# A minibinder for the Frigoribacterium AbiEi antitoxin C-terminal domain-containing protein

The starting design was a 90-residue helical minibinder that lay with its second helix across the target, an AbiEi antitoxin C-terminal domain-containing protein from Frigoribacterium. Its first and third helices and a loop added further contacts. All structures and outcomes here came from computational prediction, and none was confirmed by experiment.

Target sequence: MPAPLPRLLTAAQLSETELRVAALDGEVYPIGDCWAEIATPDDPVLRASSVAGLFGRHVIAARDSAAWILMAPGGPPWRHFGIVPPAARHRGPDGRVAISEMTIDGDEIVDLAGVQVTTPARTALDIARASGWSVTDRRRVDELCRSYSVAWAQIHRLVERRSRLPHRRRAEVRLRALLDPLGAR

Starting design: SEEEELKAYLDEVHDLLINEPLTVDMKHKFHDPLSEGHDILFPLDMFKLLAPTFRMSSEEIAYHLNKASNQALDAIQKLKDVIEEWKKSR

Predicted structure:
Amino acid sequence: MPAPLPRLLTAAQLSETELRVAALDGEVYPIGDCWAEIATPDDPVLRASSVAGLFGRHVIAARDSAAWILMAPGGPPWRHFGIVPPAARHRGPDGRVAISEMTIDGDEIVDLAGVQVTTPARTALDIARASGWSVTDRRRVDELCRSYSVAWAQIHRLVERRSRLPHRRRAEVRLRALLDPLGAR
Amino acid sequence: SEEEELKAYLDEVHDLLINEPLTVDMKHKFHDPLSEGHDILFPLDMFKLLAPTFRMSSEEIAYHLNKASNQALDAIQKLKDVIEEWKKSR
Repeated sequence: MPAPLPRLLTAAQLSETELRVAALDGEVYPIGDCWAEIATPDDPVLRASSVAGLFGRHVIAARDSAAWILMAPGGPPWRHFGIVPPAARHRGPDGRVAISEMTIDGDEIVDLAGVQVTTPARTALDIARASGWSVTDRRRVDELCRSYSVAWAQIHRLVERRSRLPHRRRAEVRLRALLDPLGAR
Repeated sequence: SEEEELKAYLDEVHDLLINEPLTVDMKHKFHDPLSEGHDILFPLDMFKLLAPTFRMSSEEIAYHLNKASNQALDAIQKLKDVIEEWKKSR
């Protein structure tokens, strides 16, 4: 996909004051930890790049963070969420990123501009496994699955490959209700 | 194809943004159609990447590709409209 110019701006290019003035003039918009010139398209690669500093080596953007990167509605989470595989060396928790140790397979991860992000199917599964299931959560999962052509069968395959998945039944009930196997996606 | 046509219009807009002195107001008019065009192509590219791992039938694959083609027609028209508006403002 073609990349617009300039892509992302930070304090390395312009002071924060200059960026704020440019924003008041309509020339830039804030995105993640960065800014983008107004003609730059807002897309998953831009979003991943804008938070690359938060997701270090072995930290995979997941749940609401992955959903936001993949263009699901609801805006960026106030606190990001990351998965680290078992036995992977990682830095301890960051105030801006909640980190959880989880098993994850290579086919559940995509690389976007050097940031690892859970696939749409795994993202939907992880959101549906969480304790909350708000209207916003349901909207995010529904739109994510619609946009990326994810059916219940694809998510079920991720569930079935594991002998143990925390909150498996919760996720199955939520996702079956939302994705309607007779309506197809 | 509609996907190839959409890519061509996104490339044309990109060239415009690089080579022409656009007002801030005109850049704002390009922003949403441009973002929408990428919003169609990115999930389609990801779908193509991931479809083998999900063992989808050829009928399921064709359904999703056809849906994306229809969405692309609308995005193409929006890009055409903004390009024409820019030409009139030159």

## L34→E, F42→D and F54→A

The binder mutant combining L34→E, F42→D and F54→A ranked far lower than the start and could not be placed reliably on the target. In helix 2, L34 had grazed the target and F42 had rested against target P44, L112 and Y148, while loop residue F54 met target Q154. A charge in the nonpolar site of F42 was probably costly, though no substitution was isolated.

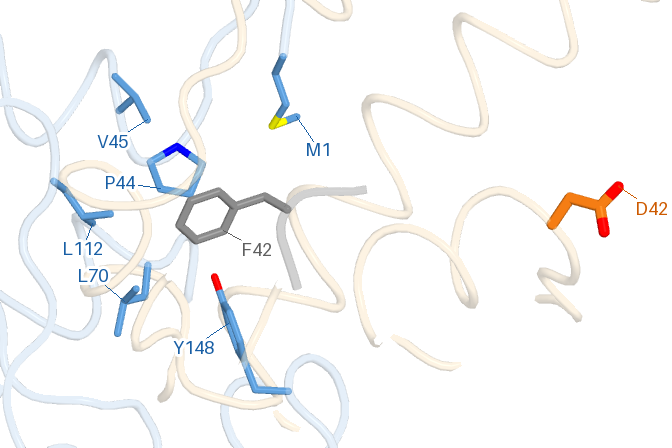
F42→D overlaid on the earlier pose near target P44, L112 and Y148, with the old side chain gray, the new one orange and target residues blue. In every panel, a dashed line is a polar contact in that particular model; the description keeps to bonds found in a majority of the models.

## K67→I

K67→I left the ranking essentially unchanged and was dropped. This helix 3 lysine had only brushed target R146, and isoleucine found no lasting partner, suggesting a peripheral position.

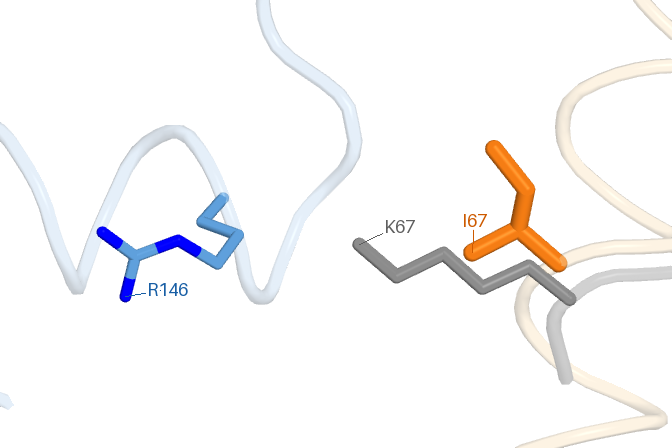
K67→I beside target R146.

## E60→D

Predicted affinity rose with E60→D, which became the best design so far. Neither side chain held a contact from this helix 3 position, so direct interactions do not explain the gain. Elsewhere, binder H14, L17 and V24 picked up contacts with target A39, I38 and D25, while binder K27 switched its salt bridge from target E37 to target E27.

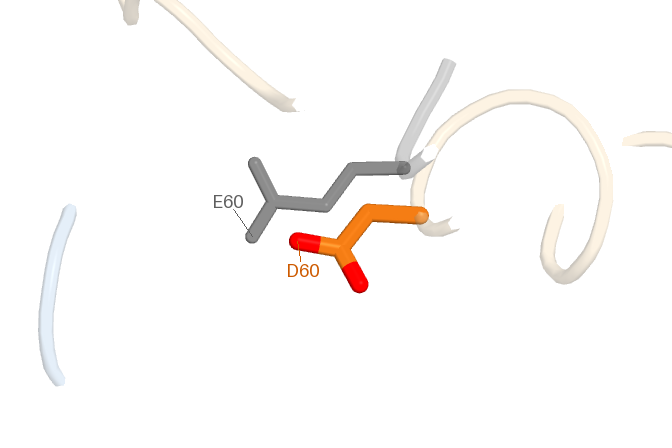
E60→D, with no target residue close enough to draw.

## R55→G

The calculation was indifferent to R55→G, and it was not kept. Glycine removed a positive loop charge close to target R157, but any relief of repulsion did not show in the ranking.

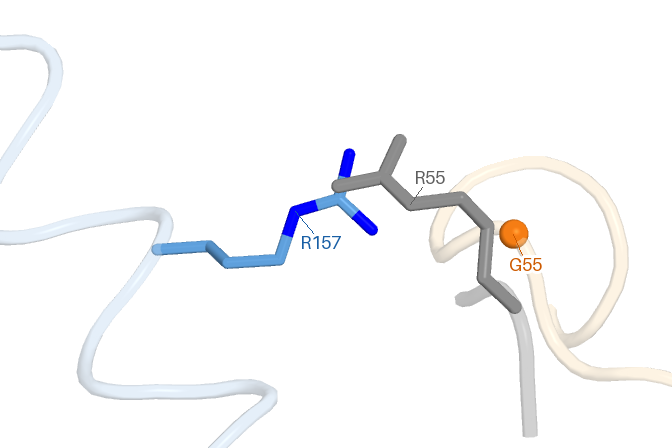
R55→G beside target R157.

## H38→Y, F47→W and F54→D

Together, H38→Y, F47→W and F54→D underperformed badly in silico. Tyrosine preserved the histidine's contact with target P41, but tryptophan only skimmed target S149, where F47 had packed. Aspartate lost the contact with target Q154 and the backbone hydrogen bond to target R157. Either loosened site could have contributed.

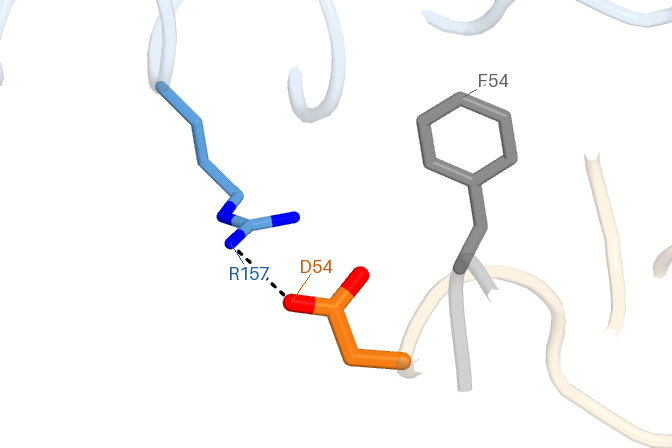
F54→D near target R157, with the old binder overlaid on the new pose.

## R55→V

R55→V ranked about level with the best design so far and was set aside. Like glycine, valine removed the charge beside target R157 and made only glancing contact, implying that the repulsion mattered little.

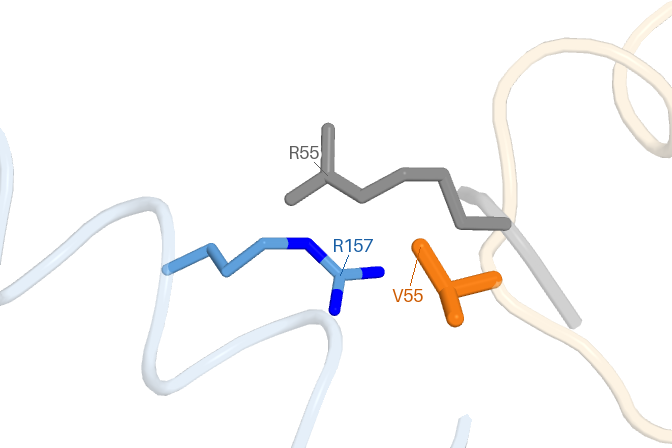
R55→V beside target R157.

## L17→V, H31→F and M46→G

The calculation strongly disfavored the combination of L17→V, H31→F and M46→G, yielding no dependable complex. Binder L17 had touched target I38 and A39, binder H31 had hydrogen-bonded to the target I38 backbone, and binder M46 had nestled against target V110, P120 and Y148. Valine is shorter, a phenyl ring lacks histidine's hydrogen-bonding nitrogens, and glycine has no side chain, so each was a plausible cause.

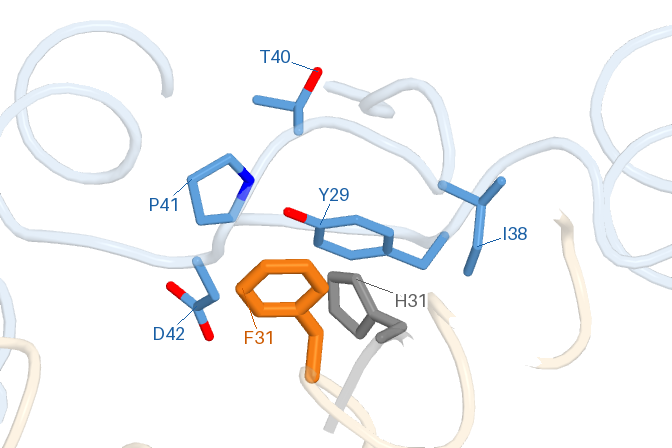
H31→F overlaid on the earlier pose near target Y29, I38 and P41.

## K27→N

With K27→N, predicted affinity fell sharply and the binder's placement became uncertain. This helix 2 lysine had formed a salt bridge with target E27, hydrogen-bonded to the target D25 backbone and lain against target G26. Asparagine, shorter and neutral, presumably could not maintain that arrangement.

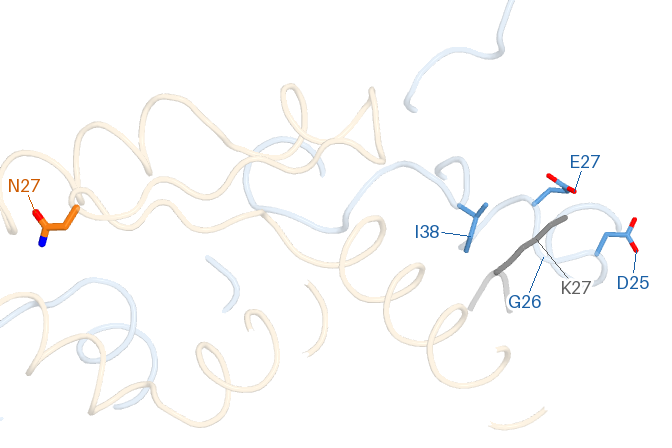
K27→N overlaid on the earlier pose near target D25, G26 and E27.

## K27→Y

K27→Y also ranked far lower, again without a trustworthy pose. Tyrosine has more reach than asparagine but no positive charge, supporting the inference that the acidic stretch around target D25 and E27 prefers a flexible cation.

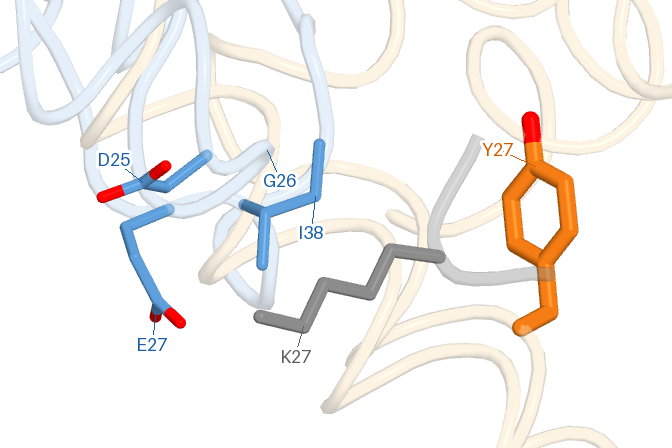
K27→Y overlaid on the earlier pose near target D25, G26 and E27.

## H28→D, D39→N and R55→G

The mutant carrying H28→D, D39→N and R55→G outperformed the best design so far in silico, and all three substitutions were carried forward. Binder position 28 stayed marginal to the interface. Binder D39 had touched only target M71, whereas asparagine also met target D43 and hydrogen-bonded to the target D42 backbone. A neutral amide should suit that acidic loop better than a carboxylate. R55→G alone had made no clear difference, but the individual contributions here remained unresolved.

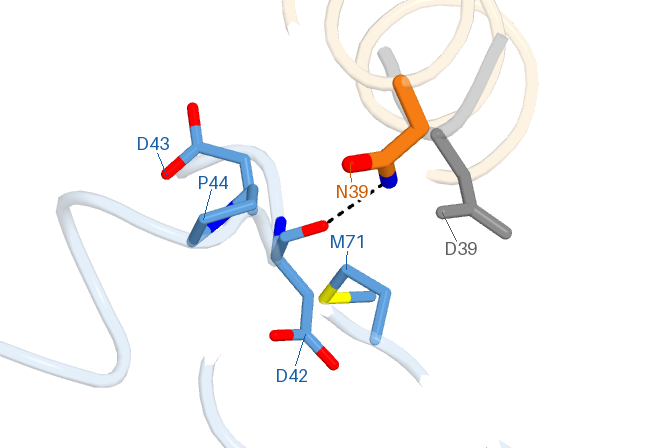
D39→N among target D42, D43, P44 and M71.

## S35→T, L49→G and L50→E

Predicted affinity fell steeply with S35→T, L49→G and L50→E, all in helix 2, and the binder shifted on the target. Threonine retained serine's hydrogen bond to the target D42 backbone, glycine gave up a faint contact with target V110, and glutamate lost leucine's packing against target T119. Lost packing or a helix weakened by glycine might account for the drop.

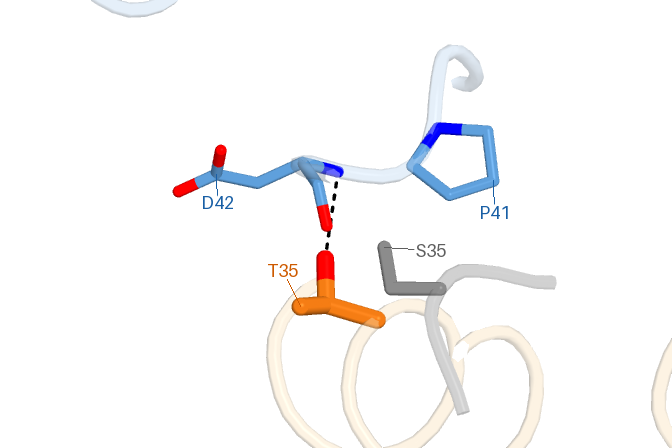
S35→T beside target P41 and D42.

## H31→M, N39→R and F42→M

H31→M, N39→R and F42→M together ranked much lower, in a displaced pose. Binder M31 lacked histidine's hydrogen bonds to the backbone of target I38 and T40, and binder R39 lost the bond to target D42. Binder M42 lay against target D43 instead of P44, L112 and Y148. With all three sites disturbed, none could be singled out.

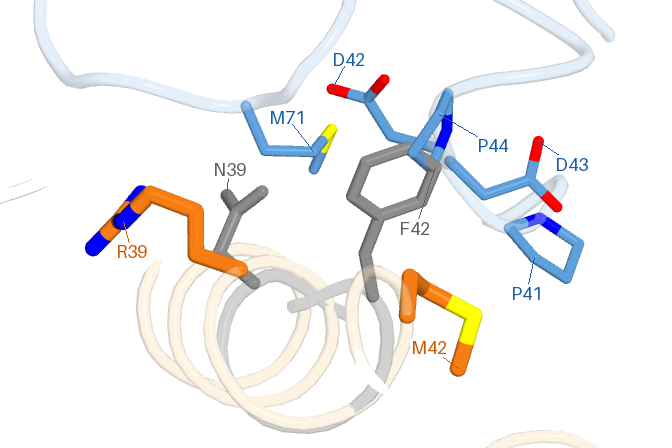
F42→M and N39→R near target D42, D43, P44 and M71, with the old binder overlaid on the new pose.

## F42→W

F42→W was heavily disfavored by the calculation. Tryptophan kept the contacts with target P44, L112 and Y148 and added target V45, so the contacts alone offer no explanation. The larger ring may have fitted with strain.

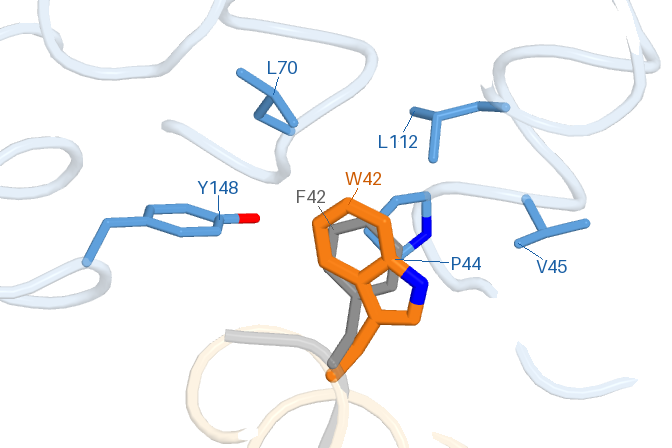
F42→W among target P44, V45, L112 and Y148.

## L17→Y

L17→Y underperformed by a wide margin in silico, and no reliable binding mode emerged. The helix 1 leucine had sat against target A39, where there may be too little room for a rigid aromatic ring.

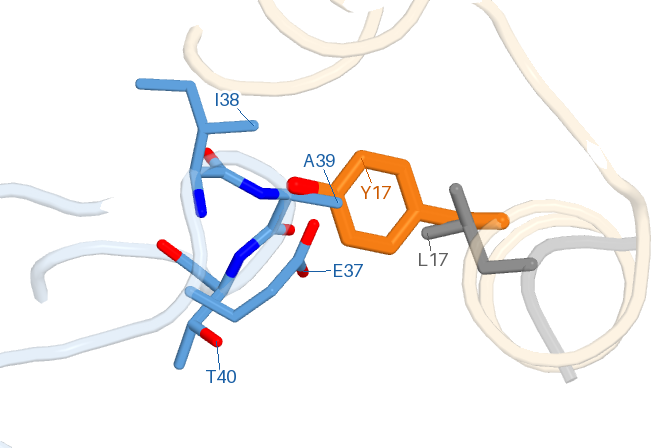
L17→Y overlaid on the earlier pose near target I38 and A39.

## F42→L

A large fall in predicted affinity followed F42→L. Leucine touched target D43 and P44 but no longer reached target L112 or Y148. Taken with the tryptophan result, this suggested that the site requires phenylalanine's size and shape as well as its hydrophobicity.

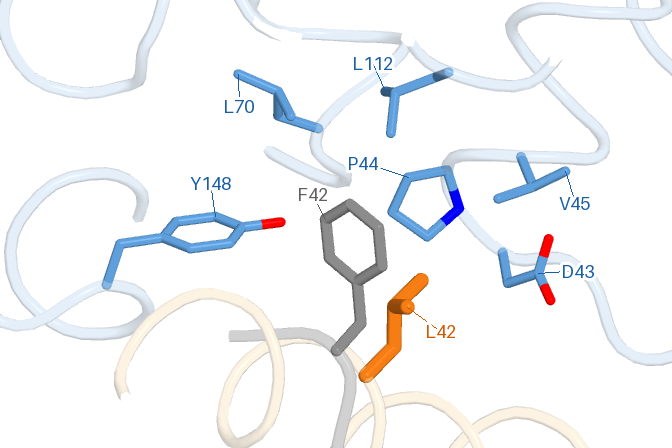
F42→L near target D43, P44, L112 and Y148.

## F54→S

F54→S ranked higher and was kept. Serine gave up the ring's contact with target Q154 but preserved the backbone hydrogen bond to target R157, and binder M56 lay against target Q154. Helix 1 also gained contacts with target I38 and A39. The ring thus appeared dispensable, so its loss alone is unlikely to explain the mutants containing F54→A or F54→D.

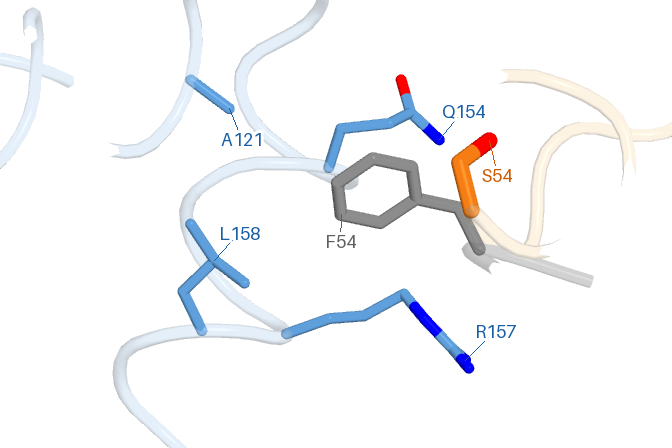
F54→S near target Q154 and R157.

## The final design

The best design overall carried H28→D, D39→N, F54→S, R55→G and E60→D. It ranked far higher than the start, with a confidently predicted interface.

Final sequence: SEEEELKAYLDEVHDLLINEPLTVDMKDKFHDPLSEGHNILFPLDMFKLLAPTSGMSSEDIAYHLNKASNQALDAIQKLKDVIEEWKKSR

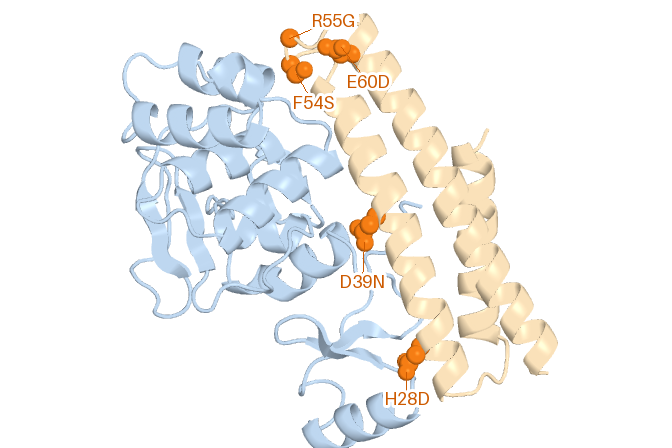
The final complex, with the target pale blue, the binder pale orange and side chains that differ from the start as orange spheres.

## What the target wants from a binder

The predictions favored an interface carried by binder helix 2, with phenylalanine at 42 against target P44, L112 and Y148 and lysine at 27 near target glutamates, supported by helix 1 leucine 17 against target A39. Single substitutions backed each of these choices.

Evidence from combined substitutions was less direct. It pointed to nonpolar side chains at binder positions 46, 47 and 50, and to histidine at 31 and asparagine at 39 for hydrogen bonding to the target's loop backbone. Serine at binder position 54 and aspartate at 60 were each favored, while 55 and 67 tolerated change.

The predictions argued against resizing binder F42, replacing binder K27 with a neutral residue or putting tyrosine at 17. More tentatively, they disfavored glycine or acidic residues at the nonpolar contacts of helix 2.